Tuning a nanobody against a four-helix bundle protein

The target is a four-helix bundle protein from Bacteroidota, or possibly one domain of it: MASIECVEDLQVWQLARDLSFYVKKLTLKGPFLKHFKFSSQITSAAGSTMDNVAEGFERDGNKEFINFLNIAKGSNGEVRSQSYRALDWNYISAEEHEKVLVLTEKLKFKLQGLIRTLKNSGGKGYK

The binder is a nanobody (VHH) of 121 residues, which starts as: EVQLVESGGGVVQPGGSLRLSCAASGFTVSNSYMYWYRQAAGIERELIARILTDGSTGYVDSVKGRFTISRDNSENTMYLQMNSLRAEDTGLYYCAAAPLDDGSYDADPYWGQGTLVTVSS

Modelled complex:
């Protein structure tokens, strides 16, 4: 019987971490690296996804957790949208872009599932 | 076990048509991003077509208007209809899949073995 005792146990946090790492890796390449404002923007959005999951987890109550999970879902959508610009500007390959699409969709799916679980628990979920 | 089996490759004259099939097992095509790649001799594999879970499609410029990706969710199969074929379309065609509900954090796709398309000059 596994329990969620720390933020690192959350699958949504683990996926957000993987997304943040992959996005950072992409920004270190030639023309992407030179576009500092855009690189900072997409890195920040990926980091915000991860950080909002953690902040929601550490606050009391399922309603507050759901609220931050929805904010994280929005930041995840920003990364997905920005990845299309990275593709259009030839900063990333089609294959790299598809990997961002898969990561962001998996994370969205997991966030939606967790939110649904928290809503269905009647306010008694993990917290 | 995830498995992708391509079929429908063959030899065709320029201007001709072929339809490739990708039969999937171990996952659901409707809950997956699905792709066609092609690989000409001596060149890296290139993504040429994709279909997302909402049915939206994307193509590289060299095949737009000539190739159509589609899927049949009831048969768990993806297709590539290739029209107005040219000599430069010759190569190995791979289907690839990224299931979104497989419980994995890995974004790398699963690959089929490929089917050969030869457009005679």

The site lies on the target's helices and takes in Q11 to D18, R80 to L87 and a long stretch from A94 to K110. It mixes hydrophobic side chains, such as L15, L101, V102 and F109, with charged ones, such as E98, K99, E105 and K106. Residues are numbered sequentially along each chain, so the nanobody's positions do not follow an antibody numbering scheme. Its three binding loops are CDR1, CDR2 and CDR3.

Every structure here is a model, and every verdict on binding is a prediction drawn from the modelled interface rather than a measurement. Each design makes one substitution in the incumbent, the best design so far. The first incumbent is the starting nanobody, which cannot be placed reliably on the target.

1. Y33L, in CDR1, is predicted to bind worse than the start. Leucine keeps some hydrophobic bulk but gives up tyrosine's ring and hydroxyl. Neither version has a trustworthy position on the target, so the loss cannot be traced to a contact.

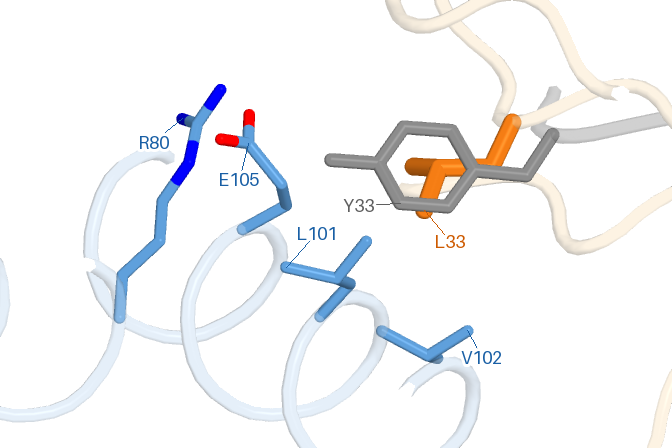
Y33L with target R80, L101, V102 and E105, showing the old side chain in gray, the new one in orange and target residues in blue. These views use one predicted model apiece and draw its polar contacts as dashes; the text follows the consensus of the predictions, so the two can differ.

2. With D102E, in CDR3, computed binding goes down. The side chain keeps its negative charge and grows by one carbon. The placement stays uncertain, leaving no contacts to explain why length should matter.

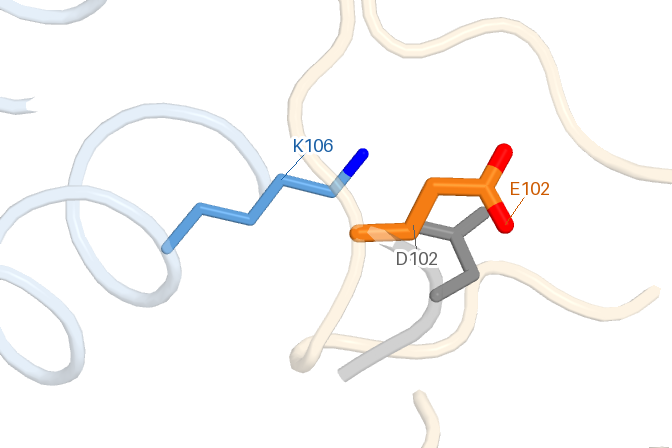
D102E with target K106.

3. Y33H is predicted to bind worse. Histidine offers a smaller, more polar ring that can still form hydrogen bonds, but it does not settle the nanobody on the target. Tyrosine stays.

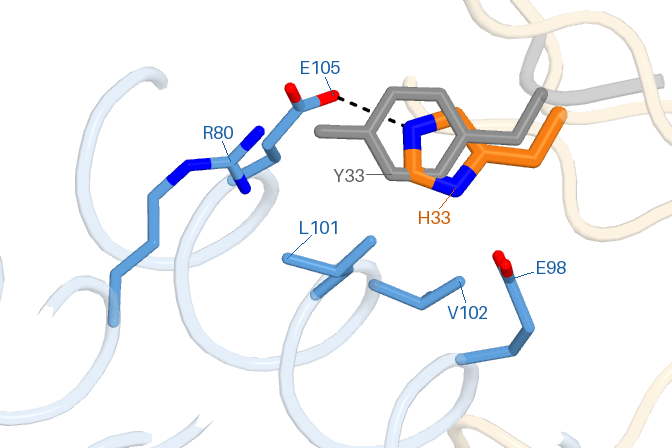
Y33H with target R80, E98, L101, V102 and E105.

4. Y35W, in CDR1, lowers computed binding. Tryptophan is larger than tyrosine and lacks its hydroxyl. Without a dependable model of the complex, there is no telling which difference counts.

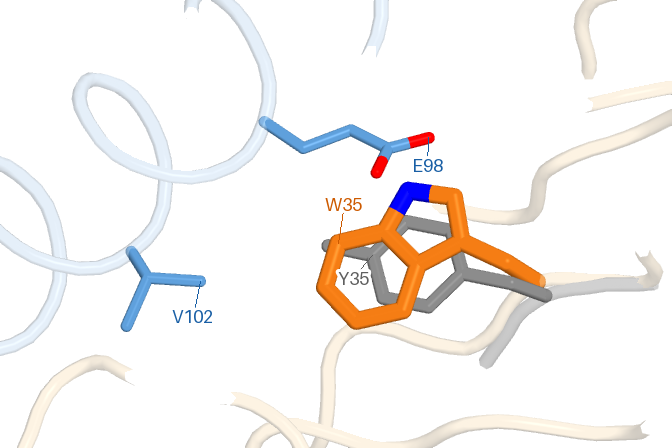
Y35W with target E98 and V102.

5. The design carrying A107M, in CDR3, is predicted to bind worse. A methyl group becomes a long, flexible hydrophobic chain. Such a swap can pay when there is a cavity to fill, but the binding geometry remains too uncertain to show one.

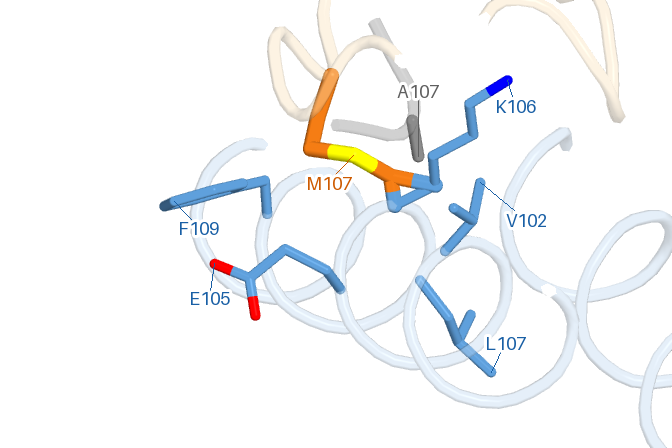
A107M, with the old binder laid onto the new pose, beside target V102, E105, K106, L107 and F109.

6. Computed binding falls with P99Y, in CDR3. Replacing proline frees the backbone and adds a large ring, and either could reshape the loop. That is only a chemical possibility, since neither version docks convincingly.

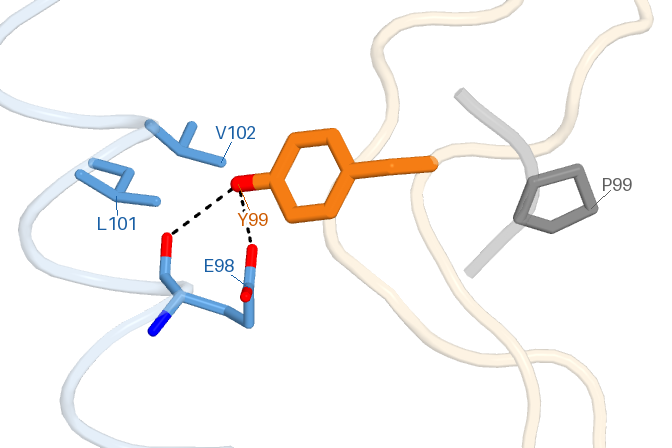
P99Y, with the old binder laid onto the new pose, beside target E98, L101 and V102.

7. D108Q is predicted to bind worse. It replaces a negative charge in CDR3 with a longer, neutral amide. The nanobody's position is unresolved before and after, so no lost partner can be named.

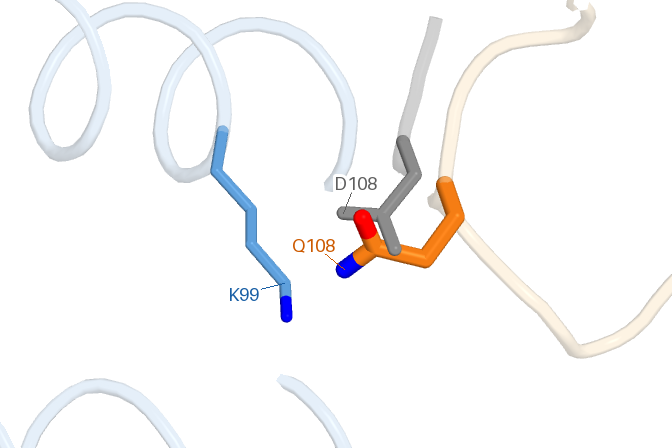
D108Q with target K99.

8. R50D, in CDR2, sends computed binding down. A long positive side chain becomes a short negative one, which might suit the site's glutamates poorly, though there are no reliable contacts to check. The start remains the incumbent.

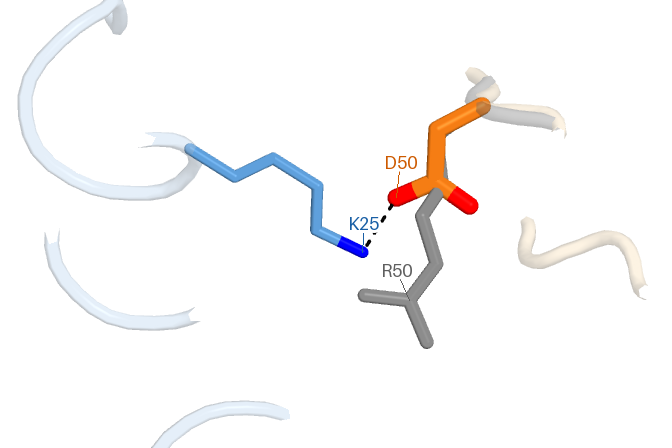
R50D, with the old binder laid onto the new pose, beside target K25.

9. L100I, in CDR3, is predicted to bind better and becomes the incumbent. The nanobody now takes a well-defined position, with I100 resting against target V102, E105 and K106. Isoleucine is the same size as leucine but branches closer to the backbone. That shape may steady the loop, or fit better against the valine and the carbon stems of the two charged residues.

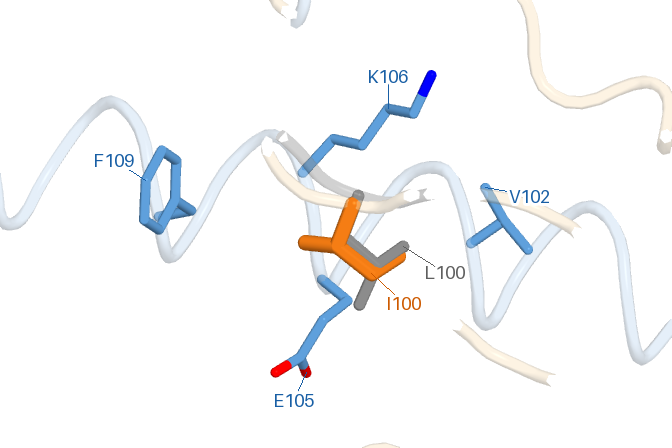
L100I with target V102, E105, K106 and F109.

10. With Y105T, in CDR3, computed binding goes up sharply, and the substitution is carried forward alongside I100. The tyrosine lies against target Q11, Q14 and L15 and hydrogen bonds to Q14, whereas threonine touches only Q11 and L15. Elsewhere, the backbone of binder G103 gains a hydrogen bond to target Q11, and the nanobody's framework residue Y37 meets target E95. Binder A107 loses its contacts with target K99 and V102. A plausible reading is that the smaller side chain lets the nanobody seat itself better, which outweighs the contacts given up.

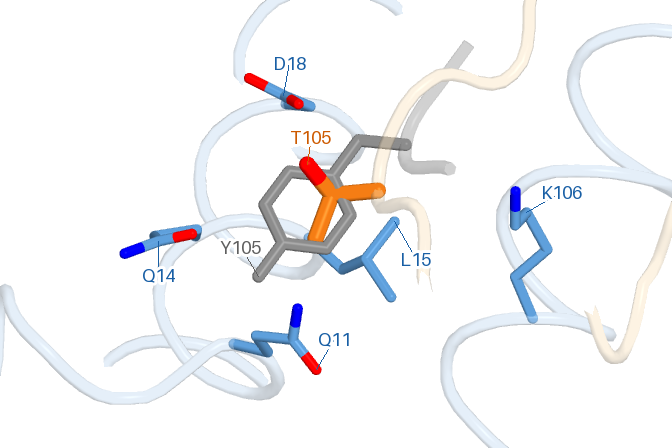
Y105T with target Q11, Q14, L15, D18 and K106.

11. Y33S is predicted to bind far worse. In the incumbent, Y33 hydrogen bonds to target R80 and E105 and presses against L101, V102 and E105. Serine also has a hydroxyl, but it has neither the reach nor the broad ring, and the nanobody no longer finds a reliable placement. This suggests that the tyrosine is an anchor.

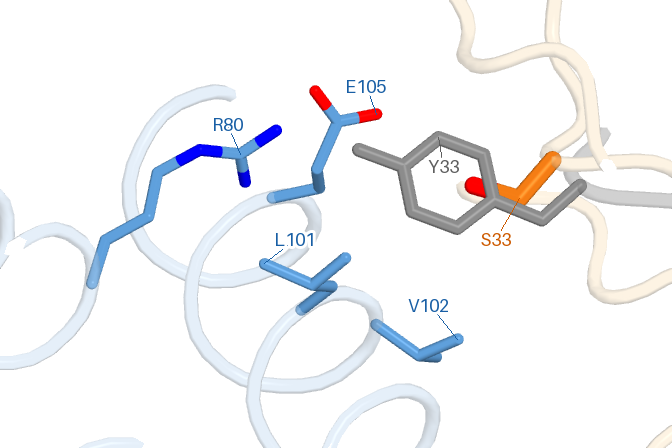
Y33S with target R80, L101, V102 and E105.

12. G58R, in CDR2, raises computed binding and joins I100 and T105 in the incumbent. Glycine has no consistent contact with the target, while arginine reaches across to hydrogen bond with target H97. Binder S104 also gains a hydrogen bond to target K106, and binder Y35 loses one to target E98. The benefit probably comes at least partly from putting an idle position to work.

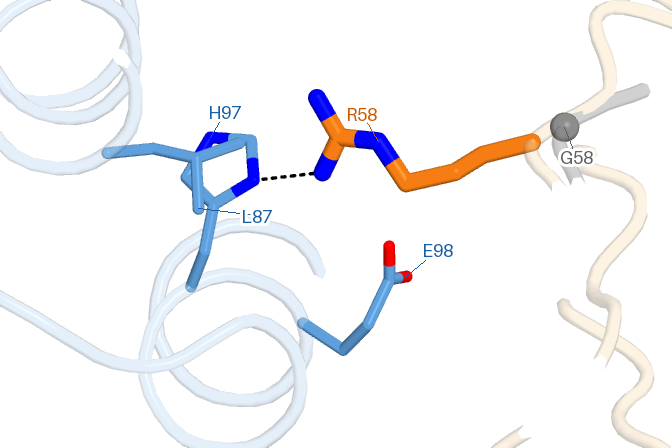
G58R with target L87, H97 and E98.

13. L52M, in CDR2, leaves computed binding about the same. Leucine sits against target L101, whereas methionine only grazes target R80, Y84 and L101. Spreading one firm contact into glancing ones appears to be an even trade, and the incumbent keeps leucine.

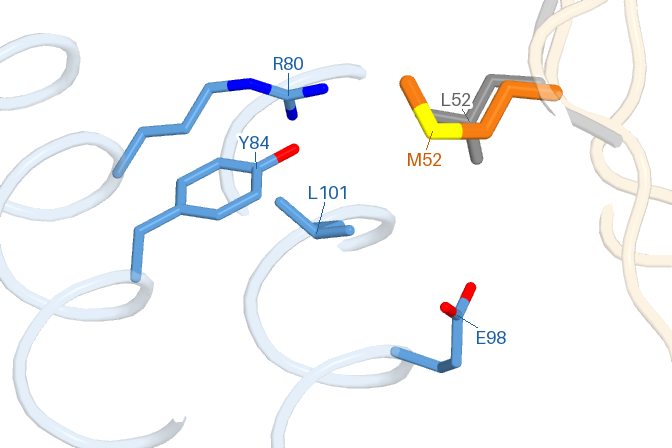
L52M with target R80, Y84, E98 and L101.

14. D106S, in CDR3, is predicted to bind about as well as the incumbent and is not kept. This position hydrogen bonds to target K106 through its backbone, which serine does too. The side-chain hydrogen bond from binder S104 to target K106 disappears, as does the salt bridge from binder D108 to target K99. Neither seems essential in this setting.

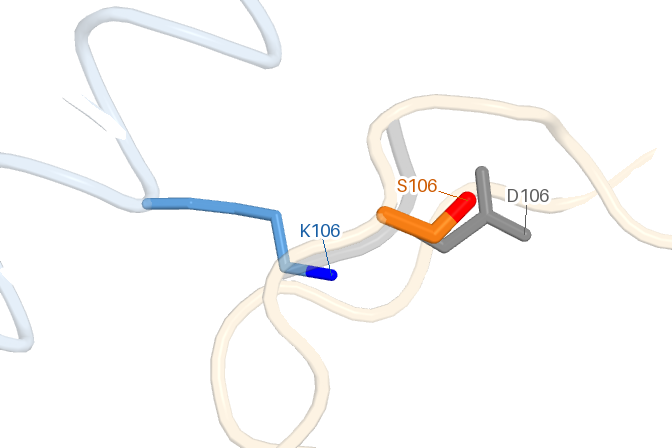
D106S with target K106.

15. Y33L, now made in the incumbent carrying I100, T105 and R58, is predicted to bind worse. Leucine still covers target L101 and V102, but it cannot hydrogen bond to R80 or E105 and no longer packs against E105. Binder T53 picks up a hydrogen bond to target E105, while binder S104 loses its side-chain bond to target K106. The drop is milder than serine's in design 11, suggesting that hydrophobic packing does part of tyrosine's job and a well-placed hydroxyl adds to it.

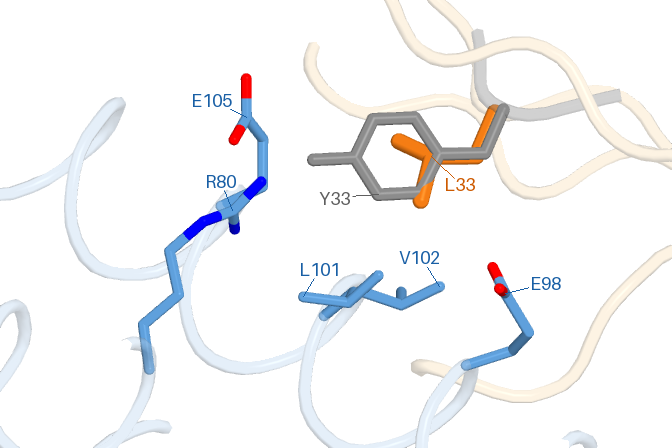
Y33L with target R80, E98, L101, V102 and E105.

16. Computed binding is essentially unchanged by D106A, so the incumbent stands. Alanine preserves the backbone hydrogen bond to target K106. With aspartate, serine and alanine all faring alike, the position seems to contribute mainly through its backbone, with little need for a charge.

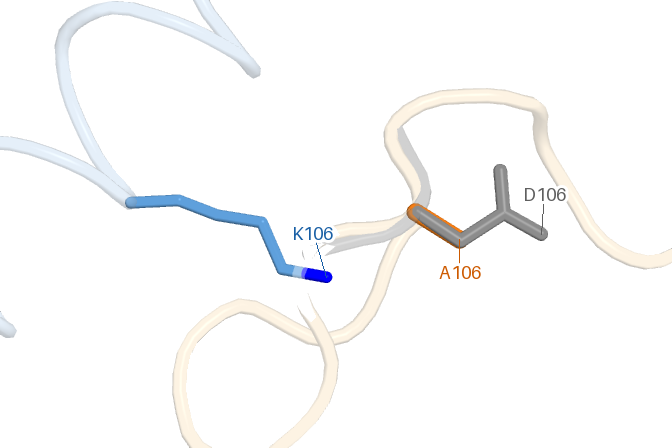
D106A with target K106.

17. S104P, in CDR3, is predicted to bind worse. Serine hydrogen bonds to target K106 through both backbone and side chain, and proline keeps only the backbone bond. Its neighbors suffer too: binder D102 loses its salt bridge to target K106, and binder G103 its backbone bond to target Q11. A new backbone bond from binder L47 to target E95 and contact between binder A107 and target K99 do not make up for this. Proline's rigid ring may bend the loop away from its preferred shape.

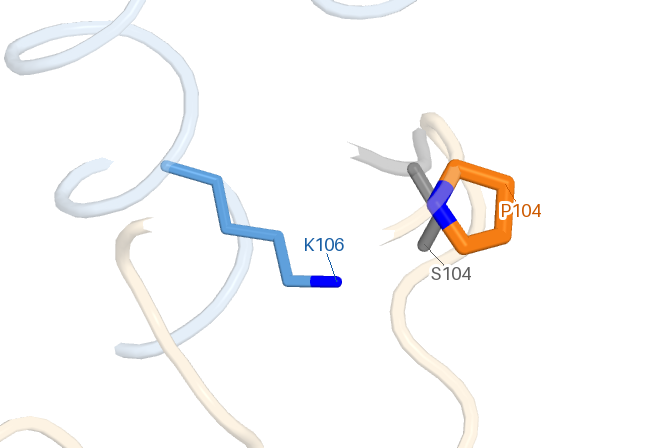
S104P with target K106.

18. With S104I, computed binding goes down, and serine stays. The backbone bond to target K106 survives, but isoleucine has no hydroxyl for the side-chain bond. That loss is unlikely to be the whole story, because design 14 loses the same bond at no evident cost. A bulky, branched hydrophobic residue may also fit poorly in this polar stretch of the loop.

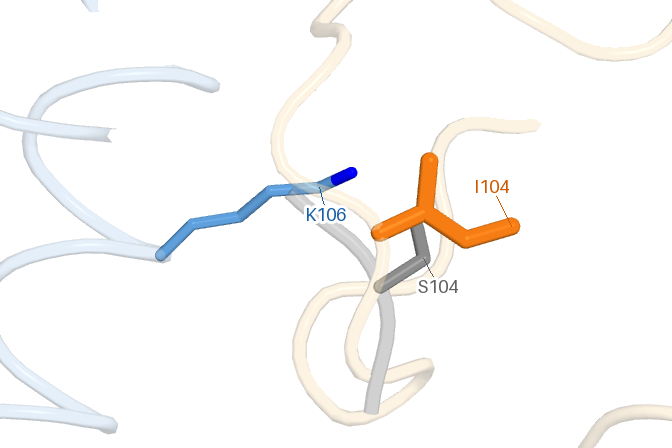
S104I with target K106.

The best design overall is design 12, which carries G58R, L100I and Y105T. It is predicted to bind far better than the start, and its interface is modelled with confidence. Its sequence is: EVQLVESGGGVVQPGGSLRLSCAASGFTVSNSYMYWYRQAAGIERELIARILTDGSTRYVDSVKGRFTISRDNSENTMYLQMNSLRAEDTGLYYCAAAPIDDGSTDADPYWGQGTLVTVSS

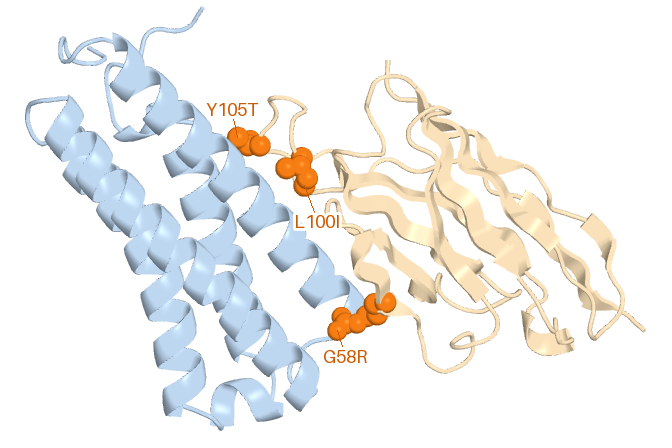
The whole final complex, with the target in pale blue, the binder in pale orange and the side chains that differ from the start as orange spheres.

So what does this target want from a binder? The predictions favor covering the hydrophobic patch at target L101 and V102 while pairing with the charged residues around it. Tyrosine at binder position 33 does both, and it outperforms every replacement tried. Binder L52, A98 and A107 add packing on the same patch, with methionine tolerated at 52. At binder position 100, isoleucine is preferred to leucine, and in the final model it lies along target E105 and K106.

Around that core, the models favor a compact threonine at binder position 105, facing target Q11 and L15, and a long hydrogen-bonding arginine at 58, reaching target H97. Target K106 is held by a salt bridge from binder D102, the hydroxyl of S104 and the backbones of 104 and 106. Position 104 does best with small, polar serine, while 106 accepts aspartate, serine or alanine. The final model also pairs binder R50 with target E98 and binder D108 with target K99, and sets binder Y35 and Y37 against target E98 and E95 respectively, although no design isolates the worth of those contacts.

The predictions argue against removing the tyrosine at binder position 33, keeping a bulky tyrosine at 105, or putting proline or isoleucine at 104. They also favor judging a substitution by the whole interface, since a side chain that touches less of the target can still give better computed binding.